Q: The target is a bacterial DUF302 domain-containing protein.

Target sequence: MRKQVSGKYDEVLAKIPELLKGEGFGVLTRIDVTATVKEKLGVDFRRYQILGACNPKLAHQALTYEVGLGVMLPCNVAVWEDDAGKVIVSAVDPLQTIASQDPNLEPIARQVREKLSRVLAQL

Starting binder: SRLRRFIRRQERLRDRVIRQLERLVERYRRRRERGEEDNDDDRREFEAILARVASEQAPGVFANALQALLNA

This is the structural model for those sequences.
């Protein structure tokens, strides 16, 4: 799920953790991709950050069903500036990835999608 | 099962991306030791990794690989 968002990169980035919290997601990880690739690779890169969002109740249900799903977690929300200077926010859609592989995951995946869609709608 | 085969593909992609990023880290380290200037080749390779992860719909794999790089 992807949205071009009105506003400046820093302002959009600052809103996301509170909107996620309102849907039961905590931010467990934060990767400043711009800074990381400059430091580790010597690469200049667009402003880009990845937030690892976790809803503990839904994550516990998913991992109880199939422990190997950990390779897909936490739910990532990416924020970047495109070449035109527009701010893009992208959140995982588990209905298209995980639930397509196993219908028993559909109820969990639907709840995650609905919650993350509401976060995107408020940006 | 289909789910477990999907998970294994994600794990293999993650491991491949980690190896690719580690090679870029090593090339950058060697350039610094030799006093060499940065060039666009490493940026282009990094962007190619990102494009492959996007085409395989595996953004979680990319984040996991970057986190492993940060912890190394």
């Amino acid at each position: 799920m992807r949205k071009q968002v009105s506003g400046k990169y820093d302002e959009v980035l600052a809103k996301i953790p509170e909107l996620l919290k309102g849907e039961g997601f905590g931010v467990l990880t934060r990767i400043d991709v711009t800074a990381t690739v400059k430091e580790k690779l010597g690469v200049d890169f667009r402003r880009y950050q990845i937030l690892g969002a976790c809803n503990p109740k839904l994550a516990h249900q998913a991992l109880t069903y199939e422990v190997g799903l950990g390779v897909m977690l936490p739910c990532n929300v990416a924020v970047w500036e495109d070449d035109a200077g527009k701010v893009i926010v992208s959140a995982v859609d588990p209905l298209q990835t995980i639930a397509s592989q196993d219908p028993n995951l559909e109820p969990i995946a639907r709840q995650v999608r609905e919650k993350l869609s509401r976060v995107l709608a408020q940006l | 099962s289909r789910l477990r085969r999907f998970i294994r593909r994600q794990e293999r992609l993650r491991d491949r991306v980690i190896r690719q990023l580690e090679r870029l880290v090593e090339r950058y380290r060697r350039r610094r030791e030799r006093g060499e200037e940065d060039n666009d080749d490493d940026r282009r390779e990094f962007e190619a990794i990102l494009a492959r992860v996007a085409s395989e719909q595996a953004p979680g794999v990319f984040a996991n690989a970057l986190q492993a790089l940060l912890n190394a």

A: Every structure and binding effect described here is a computer prediction, not a measurement.

Q: Does the first trial, Ile7Val + Phe46His + Leu66Met + Ala72Val, improve affinity over the starting binder?

A: No, predicted affinity is far poorer. In helix 1, Ile7 touches target Glu66, Gly68 and Leu69, while the shorter valine reaches only Gly68. In helix 2, Phe46 covers target Val37, Leu41 and Phe45, while histidine keeps only Leu41. Reduced hydrophobic packing is a likely cause.

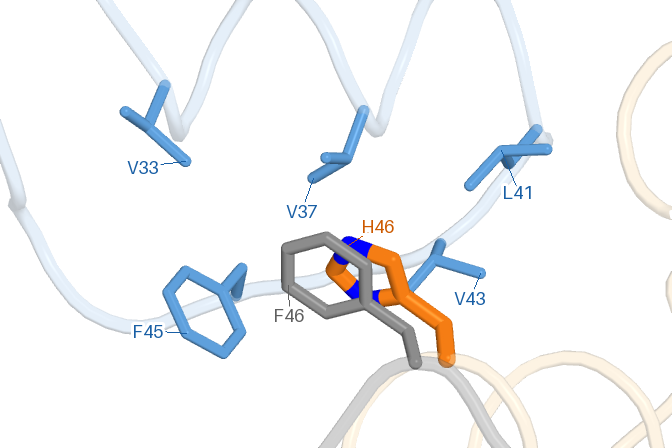
Phe46His near target Val37, Leu41 and Phe45, with the old side chain gray, the new one orange and target residues blue. Here and below, any dashes link polar atoms that lie close in one sampled model; only those that persist from model to model count as bonds in the text.

Q: What happens to binding with Tyr28Phe + Asp42Ser + Gln57Asn?

A: Predicted binding stays about level, so the parent sequence is unchanged. Phe28 lies against target Lys40, Leu41 and Gly42 just as tyrosine does, suggesting the hydroxyl is dispensable.

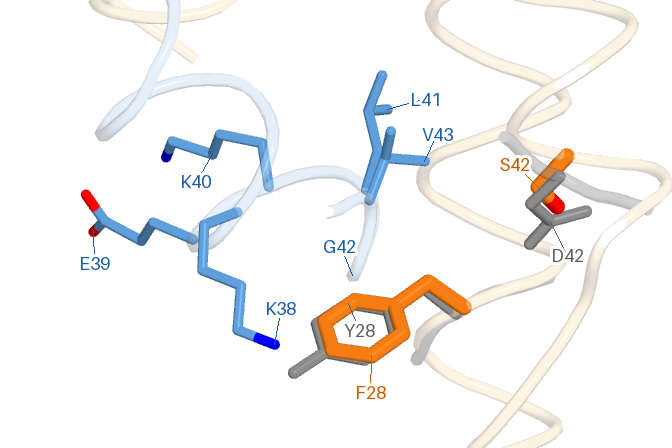
Tyr28Phe and Asp42Ser near target Lys40, Leu41, Gly42 and Val43.

Q: Is Leu3Tyr + Arg14Ile + Leu21Met + Gly60Ala a gain or a loss?

A: Seemingly a large loss in predicted binding. Tyr3 gives up leucine's contact with target Leu105, and neighboring binder Arg4 loses its salt bridge to target Glu66. The ring may fit poorly here. Ala60 gains a contact with target Met72, but the variant is dropped.

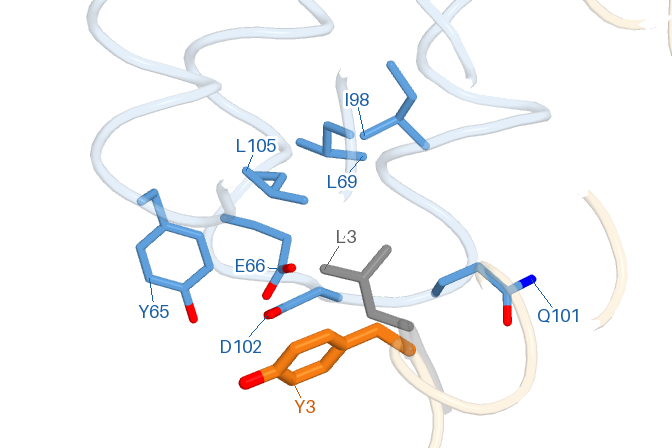
Leu3Tyr near target Glu66, Gln101, Asp102 and Leu105.

Q: Does Arg2Phe + Phe6Tyr + Arg14Lys + Leu70Tyr loosen the binder's hold?

A: Yes, the modelled hold is reduced. Phenylalanine cannot replace Arg2's hydrogen bond to the backbone of target Ser100. Tyr6 trades target Gln101 for Ile98, and binder Leu3 also leaves Gln101, so the start of helix 1 may be less well seated.

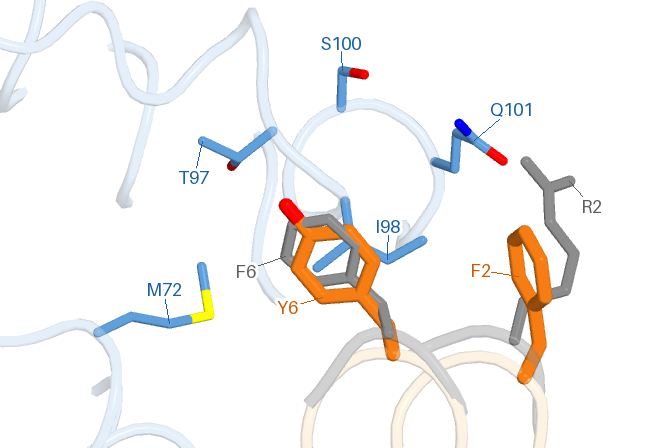
Phe6Tyr and Arg2Phe near target Met72, Ile98, Ser100 and Gln101.

Q: Would binding suffer with Arg2Asn + Phe6Thr + Arg43Leu + Ala63Lys?

A: Yes, it is predicted to suffer. Lys63 in helix 3 adds a hydrogen bond to target Thr29, and Thr6 adds one to target Gln101. These apparently cannot offset the losses, which include Phe6's packing on target Met72 and Arg2's hydrogen bond.

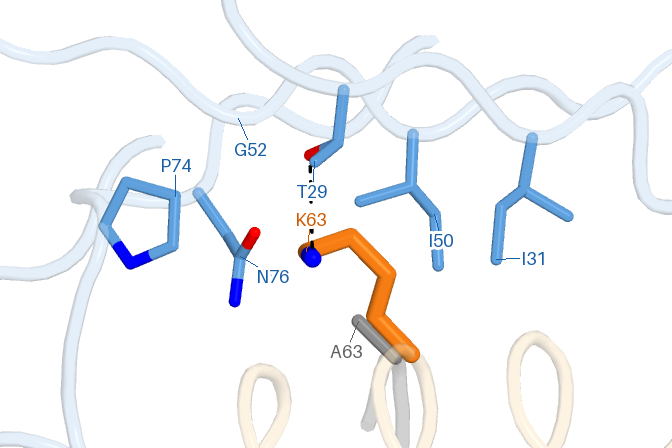
Ala63Lys near target Thr29, Ile31, Ile50 and Asn76.

Q: Does Leu24Tyr + Phe46Arg + Pro59Asn give better affinity than the parent sequence?

A: No, computed affinity is much poorer. Tyr24 still meets target Leu41, but Arg46 abandons target Val37, Leu41 and Phe45 for Val43. A charged side chain probably suits that oily patch badly.

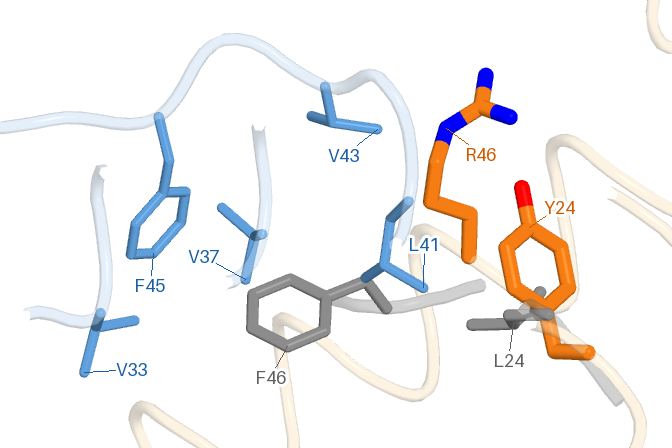
Phe46Arg and Leu24Tyr near target Val37, Leu41, Val43 and Phe45.

Q: Suppose I introduce Arg2Glu + Phe6Thr + Ile7Lys + Gln10Trp. What happens?

A: Predicted binding decreases sharply. Lys7 leaves isoleucine's site on target Glu66, Gly68 and Leu69 for Val71, and binder Arg4's salt bridge disappears. Trp10 reaches target Thr97, but helix 1 seems to have lost more than it gains.

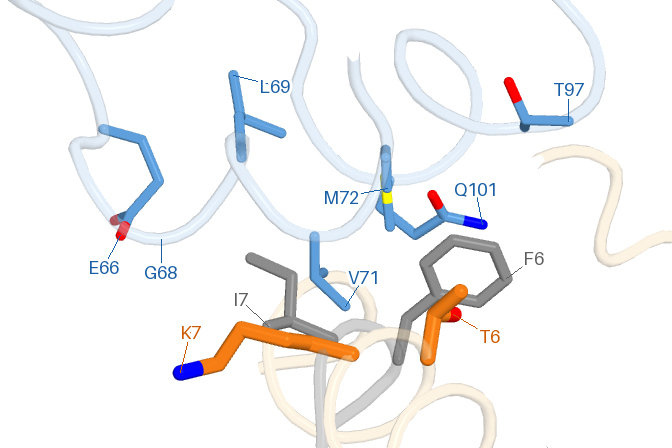
Ile7Lys and Phe6Thr near target Glu66, Gly68, Leu69, Val71 and Met72.

Q: Would you call Arg14Leu + Gly60Ala + Phe62Glu + Asn64His a gain or a loss?

A: A predicted gain, and this becomes the parent sequence. In helix 3, Asn64 hydrogen-bonds to the backbone of target Val71; histidine keeps that bond and adds one to target Leu73's backbone. Ala60's methyl group meets target Met72, and Glu62 hydrogen-bonds to target Tyr48. Any of these could contribute.

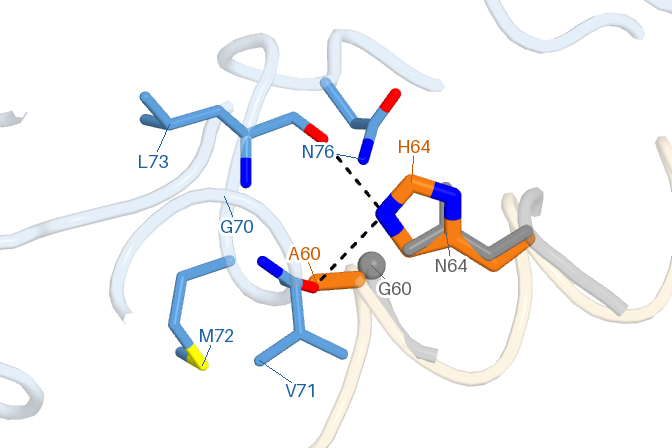
Asn64His and Gly60Ala near target Val71, Met72 and Leu73.

Q: Does Phe6Leu + Ile7Glu + Leu50Ile + Glu62Gln weaken the hold?

A: Yes, the predicted hold is far weaker. No reliable binding arrangement emerges, so new contacts cannot be read. One possibility is that Glu7 brings a repelling negative charge beside target Glu66.

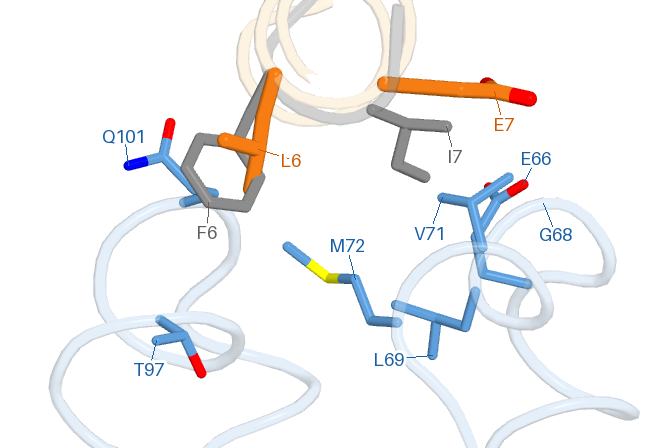
Ile7Glu and Phe6Leu near target Glu66, Leu69, Met72 and Gln101.

Q: If Ile7Thr + Leu24His + Asp42Glu were made, would binding suffer?

A: Yes, severely, in the prediction. Thr7 loses target Glu66, and His24 only grazes target Leu41, where leucine packs. Both edits replace hydrophobic side chains with polar ones, plausibly weakening two separate patches.

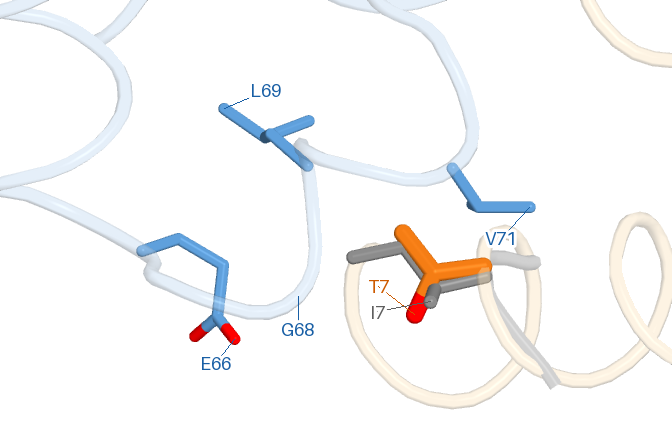
Ile7Thr near target Glu66, Gly68 and Leu69.

Q: Does Phe6Ala + Ile7Met + Gln10Pro + Glu62Asp improve affinity?

A: No, expected affinity is far poorer, and the binder shifts position. Ala6 loses the ring's contacts with target Met72 and Gln101, Met7 leaves target Glu66 and Gly68, and the shorter Asp62 misses target Tyr48. Proline may also distort helix 1.

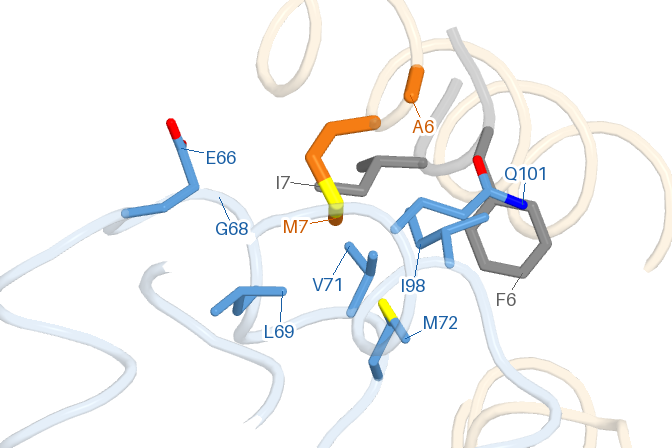
Ile7Met and Phe6Ala near target Glu66, Leu69, Met72 and Gln101.

Q: What does Arg4Met + Phe6Pro + Leu14Asp + Leu66Arg do to binding?

A: Predicted binding drops steeply, with no dependable placement on the target. The cause is uncertain, but methionine cannot form Arg4's salt bridge, proline disrupts helices, and Arg66 replaces a leucine resting on hydrophobic target Ile31 and Val33.

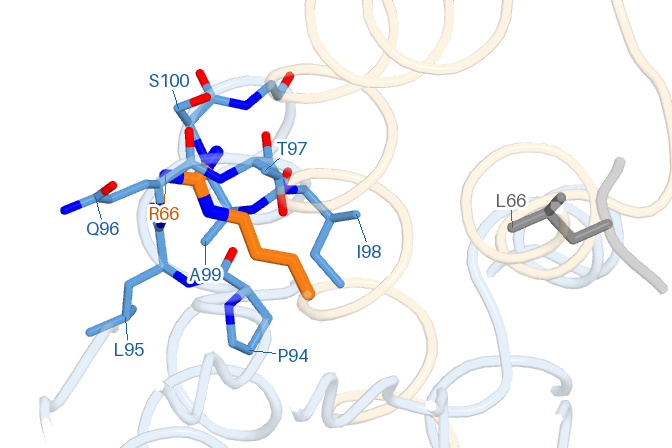
Leu66Arg, with the variant laid onto the earlier design's pose, shown with target Pro94 through Gln101.

Q: Is Val17Ala + Val25Ala + Asp42Asn a gain or a loss for binding?

A: A computed gain, making it the new parent sequence. Asp42 only brushes the target, whereas asparagine, which can donate a hydrogen bond, bonds to target Leu41's backbone. Binder Asn39 in the adjacent loop also bonds to the backbone of target Leu41 and Gly42. The smaller Ala25 packs less and Ala17 has no stable contact, so the new bonds are a plausible, though unisolated, explanation.

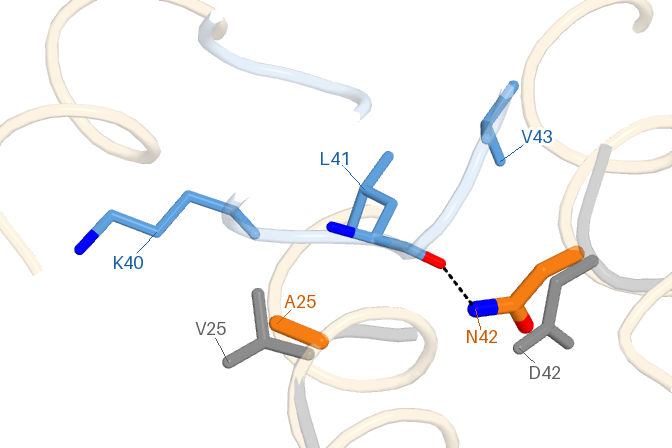
Val25Ala and Asp42Asn near target Lys40, Leu41 and Val43.

Q: Does Phe6His + Gln57Asn + Glu62Leu + Leu70Ala reduce the hold on the target?

A: No, the modelled hold becomes firmer, and these edits join the parent sequence. His6 keeps a ring against target Met72 and Gln101 while adding a hydrogen bond to target Thr97's backbone, which may help. Leu62 loses the bond to target Tyr48 and Ala70 largely withdraws from target Thr36, so neither contact appears essential.

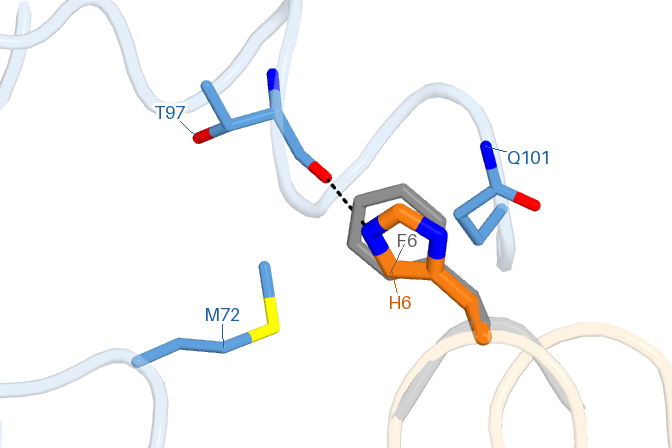
Phe6His near target Met72, Thr97 and Gln101.

Q: Would binding suffer with Leu24Lys + Phe46Val + Ala70Glu?

A: Yes, it is expected to suffer greatly. Val46 is hydrophobic but apparently too small, losing target Val37 and Phe45. Lys24 scarcely reaches target Leu41, and binder Asn39's hydrogen bonds vanish.

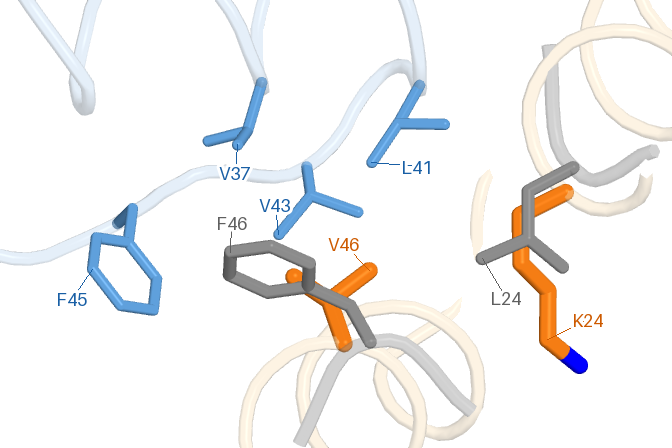
Phe46Val and Leu24Lys near target Val37, Leu41 and Phe45.

Q: Does Arg2Thr + Leu3Tyr + Asn42Phe beat the parent sequence for affinity?

A: No, predicted affinity is far poorer. Tyr3 touches more of the target than leucine does, including Leu69 and Met72, but Arg4's salt bridge again breaks. Hydrogen bonds from binder positions 2, 6 and 42 to target Gln101, Thr97 and Leu41 also go, probably outweighing the extra packing.

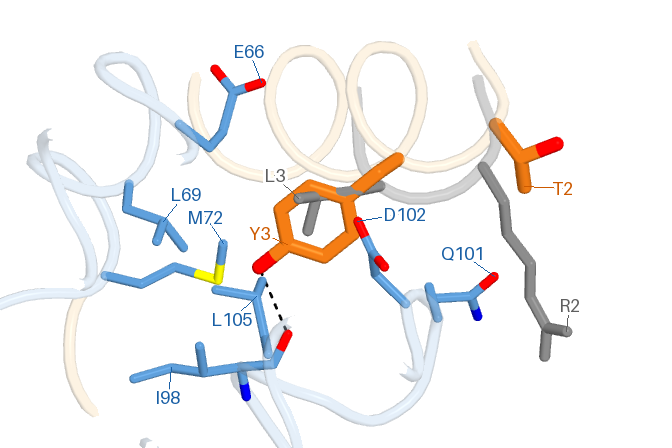
Leu3Tyr and Arg2Thr near target Glu66, Leu69, Met72 and Gln101.

Q: Which design comes out best overall?

A: The one completed by Phe6His + Gln57Asn + Glu62Leu + Leu70Ala. It is predicted to bind far better than the starting binder, with a confidently modelled interface.

Final sequence: SRLRRHIRRQERLLDRAIRQLERLAERYRRRRERGEEDNDDNRREFEAILARVASENAPAVLAHALQALANA

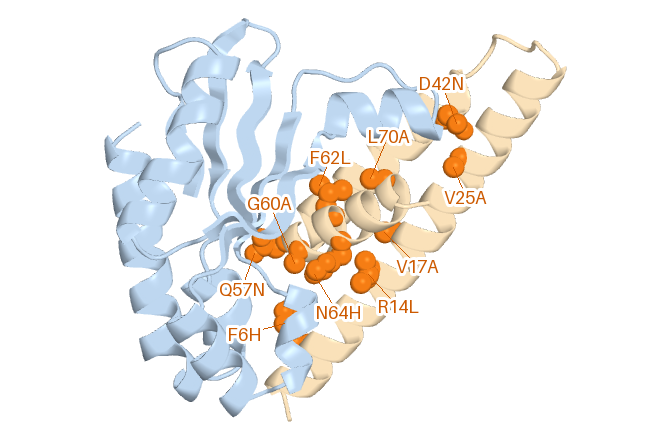
The whole final complex, with the target pale blue, the binder pale orange and side chains that differ from the start as orange spheres.

Q: What does this target want from a binder?

A: The predictions favor two hydrophobic patches supported by hydrogen bonds to the target's backbone, though grouped edits leave each individual preference an inference.

At one patch, binder Leu3 and Ile7 pack around target Glu66, Leu69 and Leu105, flanked by Arg4's salt bridge and Arg2's hydrogen bond. Position 6 does best with histidine, which both packs and bonds. At the other, binder Phe46 spans target Val37, Leu41 and Phe45, while Leu24 and an aromatic ring at 28 cover Leu41. Binder Asn39, Asn42 and His64 supply further backbone hydrogen bonds, and helix 3 adds nonpolar packing through Ala60, Ala63, Leu66 and Leu69.

The predictions argue against replacing binder Ile7, Leu24 or Phe46, especially with polar or charged residues, against tyrosine at position 3, and against proline within helix 1. Extra contacts seem to be of little use when established ones are lost in exchange.